The target is a hemerythrin-like domain-containing protein from Betaproteobacteria.

Target sequence: MIEWTPALSTGVALLDEHHKAIFQWLAELESATIDERTLFGVYAITRLKHYMREHFAAEEALMKAAGYPDLAAHMAEHAEFRAKLAELQLKSIGQDISIDTVRFLRGWLTNHISKTDMAYVPYLKS

Starting nanobody, numbered sequentially along the chain: QVQLVESGGGLVQAGGSLRLSCAASGFTISDYDTAWFRRAPGKEREFVAAIFRDGDNTYYADSVKGRFTISRDHAKNTVSLQMNSLRPEDTAVYYCAAPKKPSLLPTRSSKWDYWGQGTRVTVSA

Here is the predicted structure of the unmutated complex.
Amino acid sequence: MIEWTPALSTGVALLDEHHKAIFQWLAELESATIDERTLFGVYAITRLKHYMREHFAAEEALMKAAGYPDLAAHMAEHAEFRAKLAELQLKSIGQDISIDTVRFLRGWLTNHISKTDMAYVPYLKS
Amino acid sequence: QVQLVESGGGLVQAGGSLRLSCAASGFTISDYDTAWFRRAPGKEREFVAAIFRDGDNTYYADSVKGRFTISRDHAKNTVSLQMNSLRPEDTAVYYCAAPKKPSLLPTRSSKWDYWGQGTRVTVSA
């Protein structure tokens, strides 16, 4: 299941829009043909990397403002994913996005959004 | 409210150059991906080039790579397509487009929501 649902709402429109876009992109990557993955491989990872940087910055700012007690652990999870995206970007030079890469992105992002992010929701102002 | 307006089309001899411009109103161009598509007589729209809102990442159809350059001017709120070494097969109406949401599959015209009226480019032999 890789679709955003209202049960995943953070109560913050900006964050919900970011999460919806991420789910849309995961669906696009899963539906992409081999030729599309070959053409877009490096650029898809690069685009996701830039988008996640913007998204994580917005999340971290809101968690900090709300005094979310597990902020440091949440930021560490973000930093690990950004490092993994940079690694994947380097590996994708001259190569397609592999199915294993798509599975990793889906698994990590859906778990992060549906579980790790949901922990901060009670601390955010509506 | 959201509008894209192309300009700069015209008649040019093969081997010549032309610069197309796409002016955006009702939104800030740097917040959106922007693409150029073209439609030759009797054919469907085809992808030409795109520039993504995040950074200056650019993508080109194989048929124009090395000859065309897409760029963005944030101060003028425009996207441009510099077309060099033009060929008769580049003859088409050129369209500027932007999506409501970013996509990873920029060559599919169905992924683009806002379209200009087009500007005609004719390349004579």

All structures here, and every verdict on whether a change strengthens, weakens or maintains binding, come from computation rather than measurement.

## Round 1: L104V

The binder's Leu104, in CDR3, rests against the target's Trp25, Leu29, Ala44 and Arg47 and makes a backbone hydrogen bond to Glu28. Shortening it to valine is predicted to be tolerated but brings no clear gain, so the starting design stays.

Valine keeps the hydrogen bond and most of the packing, trading the target's Arg47 for Glu28, while the binder's framework residue Phe47 gains contact with target Phe40. A smaller branched hydrocarbon appears adequate for this largely nonpolar patch.

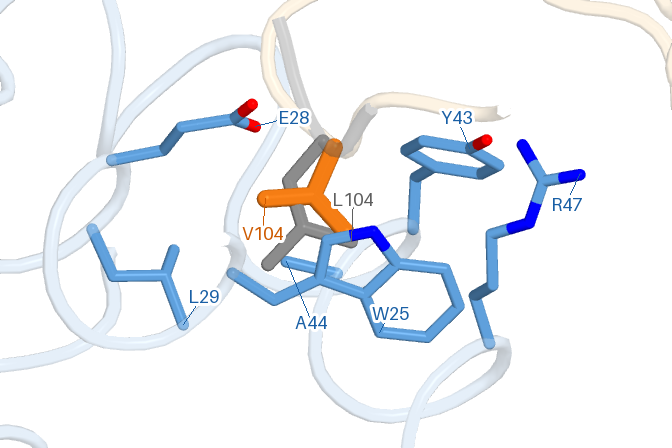
L104V, with the old side chain gray, the new one orange, and target residues including Trp25, Leu29, Ala44 and Arg47 blue. Each close-up shows one of several predicted models, with close polar atoms joined by dashes; some don't hold up in repeat predictions, and the text doesn't count them.

## Round 2: F52W and Y59F

Both changes lie in CDR2, where Phe52 touches the target's Arg47 and Tyr59 touches its Tyr43. Predicted affinity is higher, and the pair is carried forward.

Trp52 hydrogen-bonds to the target's Tyr43 and spreads across Tyr43, Thr46, Arg47 and His50. Phe59 keeps target Tyr43 and adds Thr46. The indole's larger surface and NH donor plausibly suit this helical face, although neither change can be credited alone.

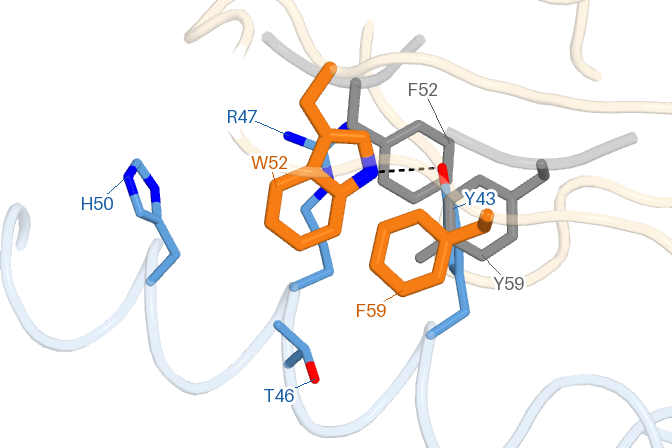
F52W and Y59F beside the target's Tyr43, Thr46, Arg47 and His50.

## Round 3: W52Q and L104W

Glutamine replaces the binder's Trp52, which spans the target from Tyr43 to His50, and tryptophan replaces Leu104 against the target's Trp25, Leu29, Ala44 and Arg47. Computed binding goes down relative to the best design so far.

The variant cannot be placed reliably, so its contacts are unknown. Lost aromatic surface at position 52 and crowding at 104 are both possible causes.

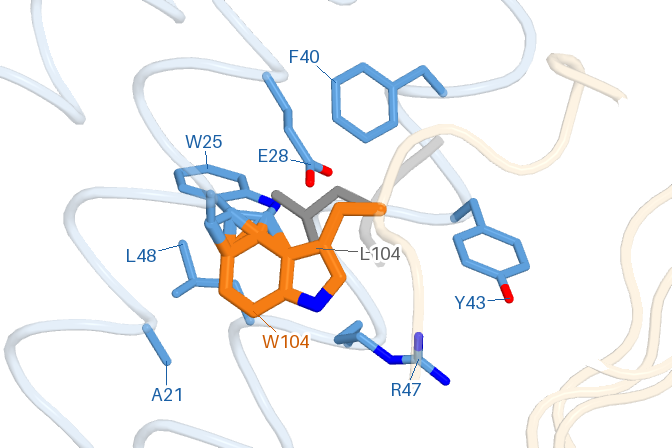
L104W among target residues including Trp25, Glu28, Arg47 and Leu48.

## Round 4: L105K

Leu105 in CDR3 lies against the target's Glu28. Lysine here is strongly disfavored by the calculation.

A positive charge beside a glutamate might seem attractive, but no dependable structure emerges to support a salt bridge. The position may instead need leucine's particular shape and nonpolar surface.

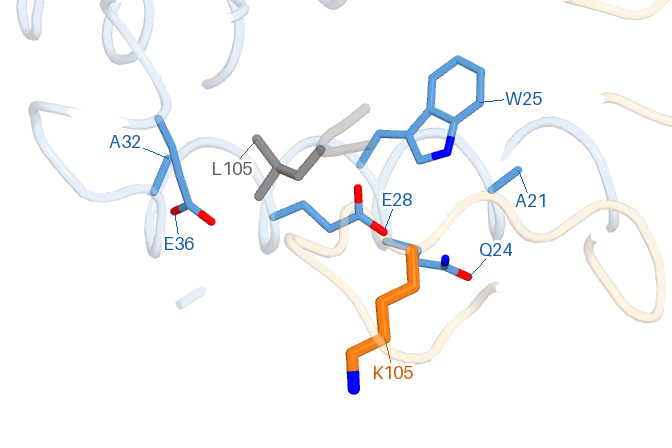
L105K laid onto the earlier design's pose, near the target's Glu28, Ala32 and Glu36.

## Round 5: L104V and T107K

Valine again replaces Leu104 in the patch around the target's Trp25, while lysine replaces Thr107, a CDR3 residue touching target Phe40. Predicted affinity is much lower.

The modelled arrangement is too uncertain to read. Since L104V alone is tolerated in the starting design, suspicion falls on the long, charged lysine next to a phenyl ring, though the CDR2 background now differs.

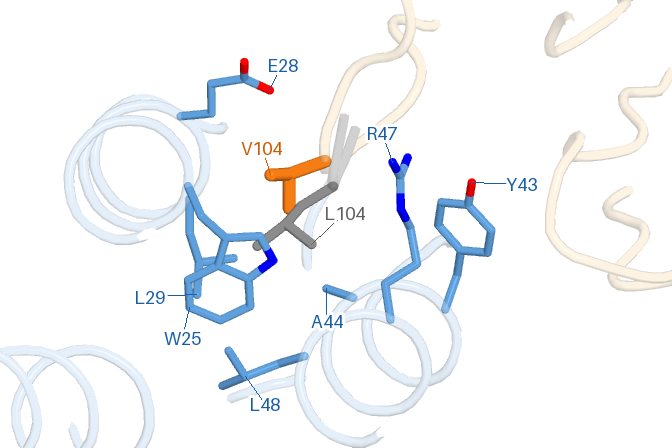
L104V with the target's Trp25, Leu29, Ala44, Arg47 and neighboring residues.

## Round 6: L104F

Phenylalanine takes the place of the binder's Leu104 against the target's Trp25, Leu29, Ala44 and Arg47. The change is predicted to be damaging.

The ring keeps those partners and the backbone hydrogen bond to target Glu28. The losses appear in CDR2: Trp52 gives up both its hydrogen bond and its packing with target Tyr43, and Phe59 leaves target Thr46. Extra bulk at 104 may shift the binder enough to spoil the fit elsewhere.

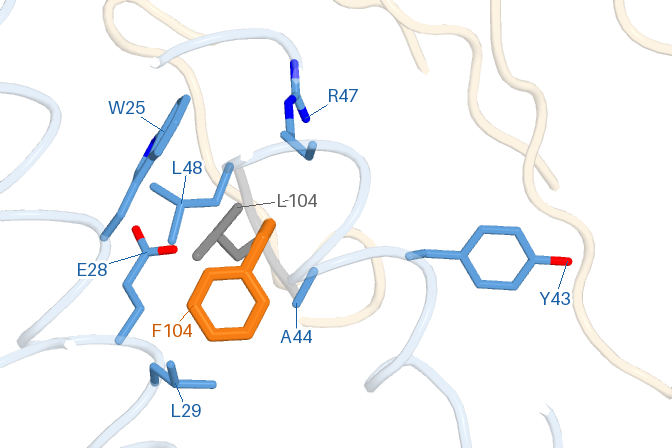
L104F amid target residues including Trp25, Leu29, Tyr43, Ala44 and Arg47.

## Round 7: T107G

This change removes the side chain of the binder's Thr107, which leans on the target's Phe40. Computed binding goes up, and T107G joins F52W and Y59F in the best design so far.

Glycine only grazes Phe40, so direct contacts do not explain the gain. Its small size or backbone freedom may let CDR3 settle more comfortably, which would also fit the poor result of the variant with lysine here.

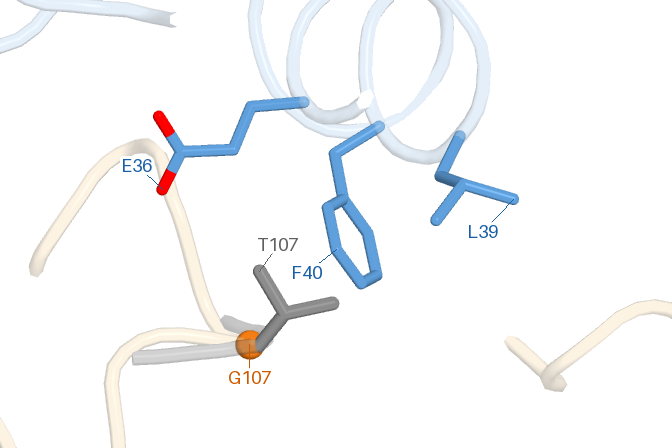
T107G near the target's Glu36, Leu39 and Phe40.

## Round 8: W52E and L104F

The binder's Trp52, which contacts the target's Tyr43, Thr46, Arg47 and His50, becomes glutamate, and Leu104, beside target Trp25, becomes phenylalanine. The calculation heavily disfavors the pair.

No trustworthy pose results. L104F does less harm alone in round 6, before T107G, suggesting that W52E adds to the damage. An acid near the target's Arg47 seems a poor substitute for a broad ring.

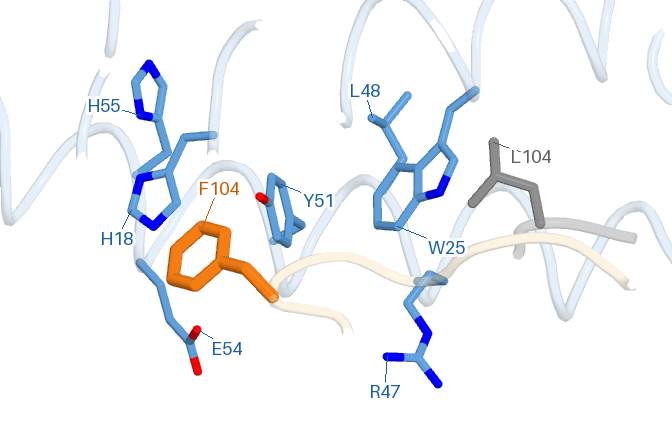
L104F laid onto the earlier design's pose, with the target's Trp25, Arg47, Leu48 and Tyr51.

## Round 9: F59M and L104G

Methionine replaces the binder's Phe59, now touching the target's Val42, Tyr43 and Thr46. Glycine replaces Leu104, which bridges the target's Trp25 and Leu29 to Ala44 and Arg47. Computed binding drops sharply.

The new contacts cannot be assigned with confidence. Glycine would leave the nonpolar patch uncovered, and methionine lacks a flat ring, so either could contribute.

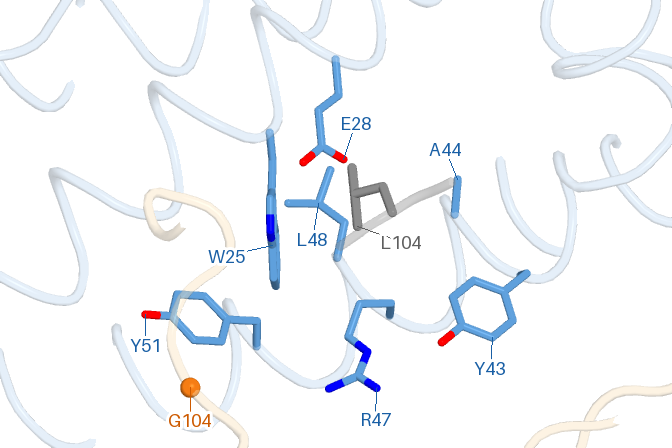
L104G superimposed on the earlier design's pose, near the target's Trp25, Ala44 and Arg47.

## Round 10: L104Y

Tyrosine is tried in place of the binder's Leu104, still seated on the target's Trp25, Leu29, Ala44 and Arg47. Predicted affinity is far lower.

Tyr104 retains the backbone hydrogen bond to target Glu28 but no longer touches Leu29. Its CDR3 neighbors suffer too: Pro102 loses its backbone hydrogen bond and packing with target Trp25, and Leu105 loses target Glu36. As with phenylalanine, the ring seems to fit only at the expense of other contacts, and the hydroxyl may be awkward in nonpolar surroundings.

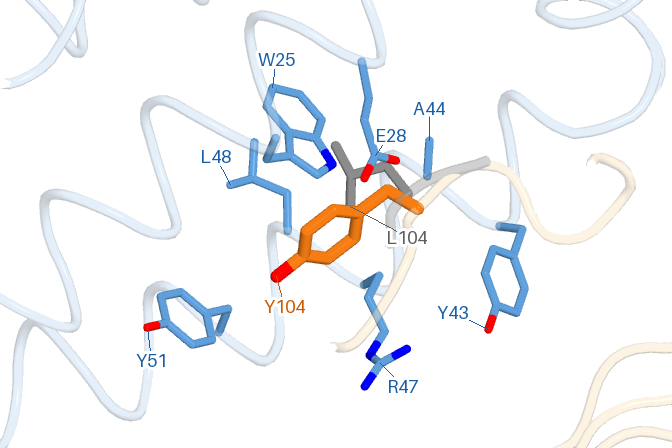
L104Y with target residues including Trp25, Glu28, Ala44 and Arg47.

## Round 11: W52Y and L105V

Tyrosine replaces the binder's Trp52 along the target helix from Tyr43 to His50, and valine replaces Leu105, which here touches the target's Glu28, Ala32 and Glu36. Together they are predicted to be very damaging.

Tyr52 reaches only target Arg47, Val105 loses target Ala32, and the binder's Pro106 parts from target Tyr43. Both replacements are smaller, so reduced coverage is a likely cause, though their shares cannot be separated.

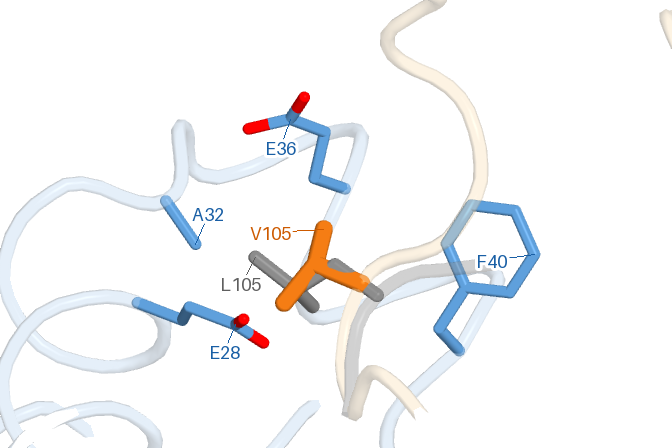
L105V beside the target's Glu28, Ala32, Glu36 and Phe40.

## Round 12: F59H and S103I

The binder's Phe59, on the target's Val42, Tyr43 and Thr46, becomes histidine. Ser103 in CDR3, hydrogen-bonded to target Glu28, becomes isoleucine. Computed binding goes down.

His59 keeps only target Tyr43. Ile103 loses the bond to Glu28 and makes a backbone hydrogen bond to target Arg47. The binder's Leu105 gains a backbone bond to Glu28 but leaves target Ala32 and Glu36, and the binder's Lys111 stops packing against Glu28. The new bonds apparently fail to repay the lost hydroxyl and packing, with neither change isolated.

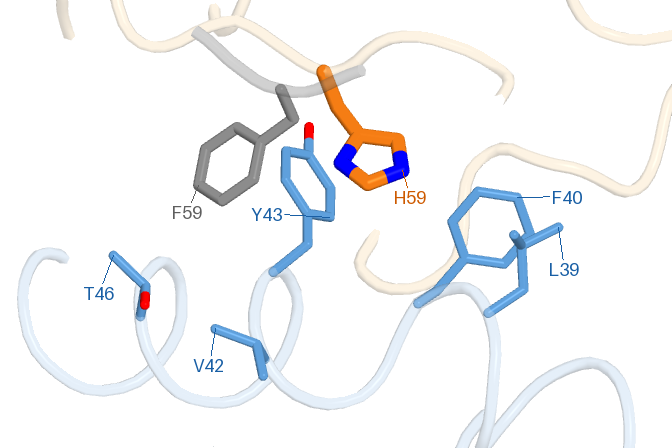
F59H near target residues including Val42, Tyr43 and Thr46.

## Round 13: F59L

Leucine replaces the binder's Phe59 against the target's Val42, Tyr43 and Thr46, keeping the position nonpolar. The result is much lower predicted affinity.

Leu59 touches the target's Phe40 and Tyr43 instead. Elsewhere in the binder, Trp52 loses target His50 and Leu105 loses target Glu36, while Ser103 gains a backbone hydrogen bond to target Arg47. Hydrophobicity alone seems insufficient, and the flat phenyl ring may help align CDR2 along the helix.

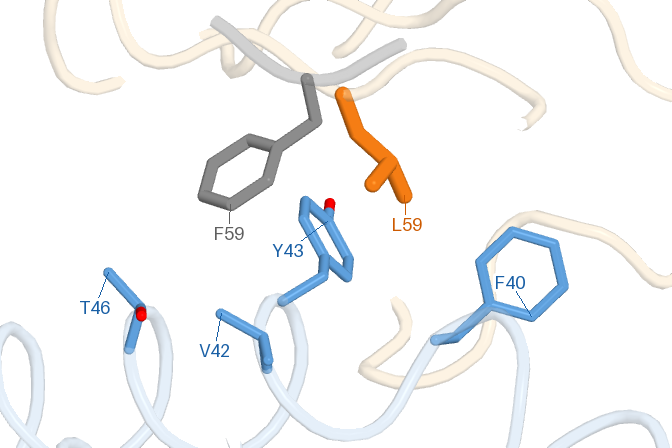
F59L with the target's Phe40, Val42, Tyr43 and Thr46.

## Round 14: P106I

Pro106 in CDR3 sits against the target's Phe40 and Tyr43. Isoleucine is favored by the calculation and is carried forward with F52W, Y59F and T107G.

Ile106 touches the same rings, while the binder's Pro102 loses packing with target Trp25 and Leu105 loses target Ala32 and Glu36. These contacts do not account for the improvement. Isoleucine may fit the aromatic surface more closely, or removing proline's constraint may relax the loop.

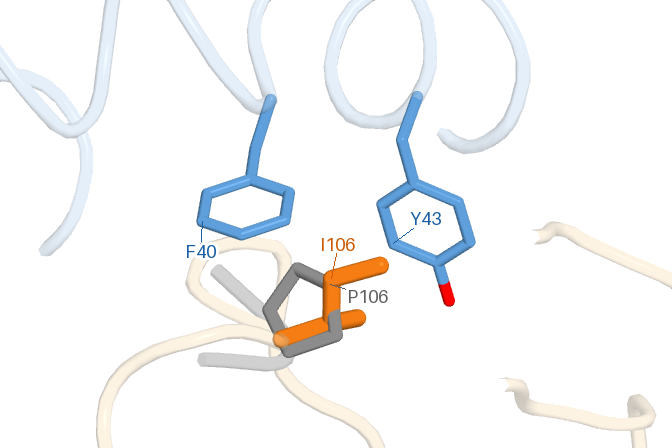
P106I against the target's Phe40 and Tyr43.

## Round 15: F59I and L105Y

In the best design so far, Phe59 touches the target's Tyr43 and Leu105 its Glu28. With isoleucine and tyrosine in their places, computed binding falls steeply.

Ile59 keeps Tyr43, Tyr105 spreads over the target's Glu28, Leu29, Ala32 and Ala44, and the binder's Pro102 regains packing with target Trp25. However, the binder's Trp52 loses its hydrogen bond and packing with Tyr43, and its Arg108 loses a hydrogen bond to the backbone of target Ser31. Wider local contact may come at the cost of more valuable interactions, though either change could be responsible.

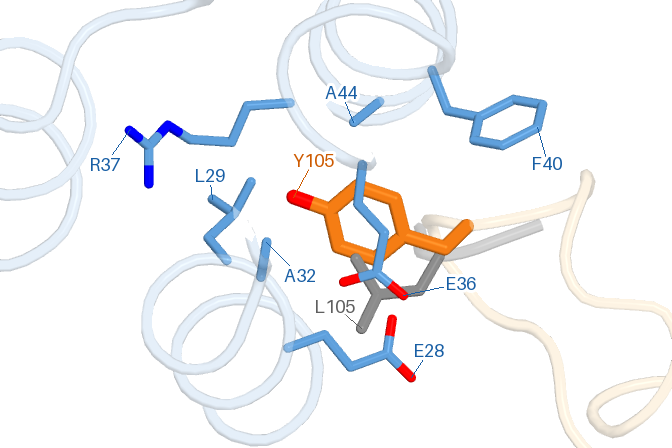
L105Y among target residues including Glu28, Leu29, Ala32 and Ala44.

## Round 16: D33S

Asp33 in CDR1 forms a salt bridge with the target's Arg47. Swapping it for serine is predicted to be highly damaging.

The complex has no reliable modelled geometry. A neutral serine cannot form the salt bridge, which suggests that this charge pair anchors the binder.

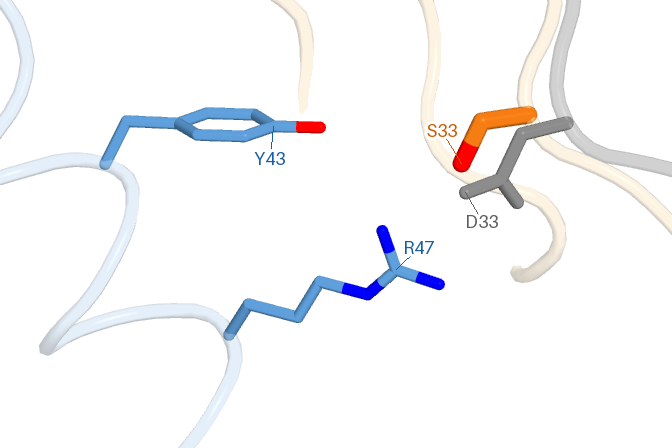
D33S near the target's Tyr43 and Arg47.

## Round 17: L104P

Proline replaces the binder's Leu104, which contacts the target's Trp25, Leu29, Ala44 and Arg47 and bonds through its backbone to Glu28. The calculation strongly disfavors it.

How this variant would sit is uncertain. Proline lacks a backbone NH and restricts the loop, so it could disrupt both the hydrogen bond and the packing, which the similarly small valine largely preserves.

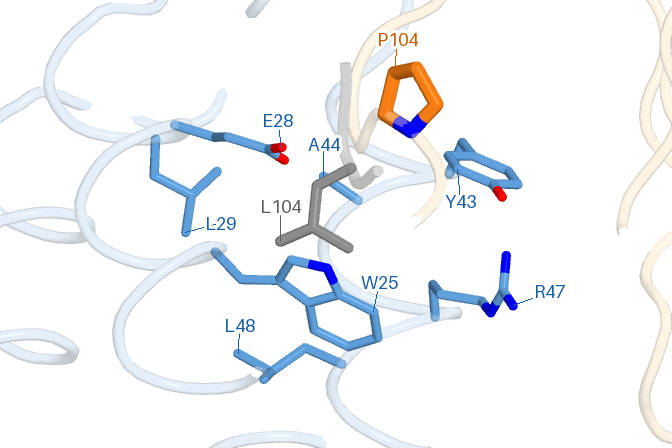
L104P laid onto the earlier design's pose, with the target's Trp25, Glu28, Leu29 and Ala44.

## The resulting design

The best design overall comes from round 14 and carries F52W, Y59F, P106I and T107G. Its predicted affinity is far higher than that of the starting nanobody, and its interface is modelled with confidence.

Final sequence: QVQLVESGGGLVQAGGSLRLSCAASGFTISDYDTAWFRRAPGKEREFVAAIWRDGDNTFYADSVKGRFTISRDHAKNTVSLQMNSLRPEDTAVYYCAAPKKPSLLIGRSSKWDYWGQGTRVTVSA

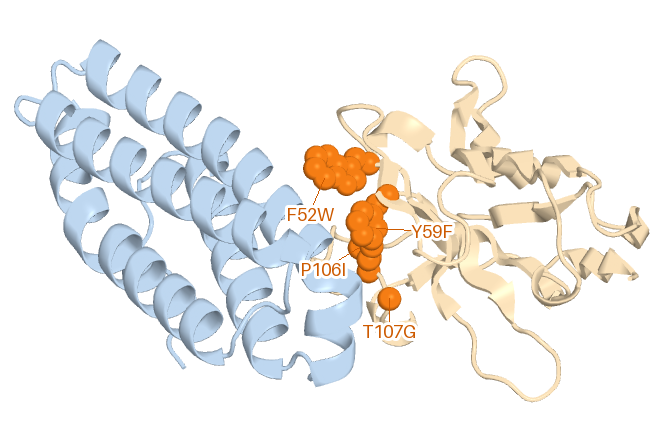
The whole final complex, with the target pale blue, the binder pale orange and the side chains that differ from the start as orange spheres.

## What this target wants

The predictions favor a binder that covers the target's helical surface with closely fitted nonpolar side chains and pairs with its charges. Along the target's Tyr43, Thr46, Arg47 and His50, they favor tryptophan at binder position 52 together with phenylalanine at 59. The target patch of Trp25, Leu29 and Ala44 suits a medium aliphatic residue at 104, leucine or possibly valine, with a backbone free to bond to target Glu28. Leucine remains preferred at 105, and near target Phe40 the calculation favors isoleucine at 106 followed by glycine.

Among the polar contacts, the binder's Asp33 paired with target Arg47 has the most direct support. The final model also places the binder's Ser103 and Lys111 on target Glu28, its Arg108 on target Ser31 and Glu36, and its Pro102 backbone on target Gln24 and Trp25, although none of these is changed alone.

The predictions argue against removing the acid at 33, putting an aromatic ring or proline at 104, lysine at 105 or leucine at 59. Variants that replace Trp52 or carry lysine at 107 are also disfavored, though that evidence comes only from paired changes.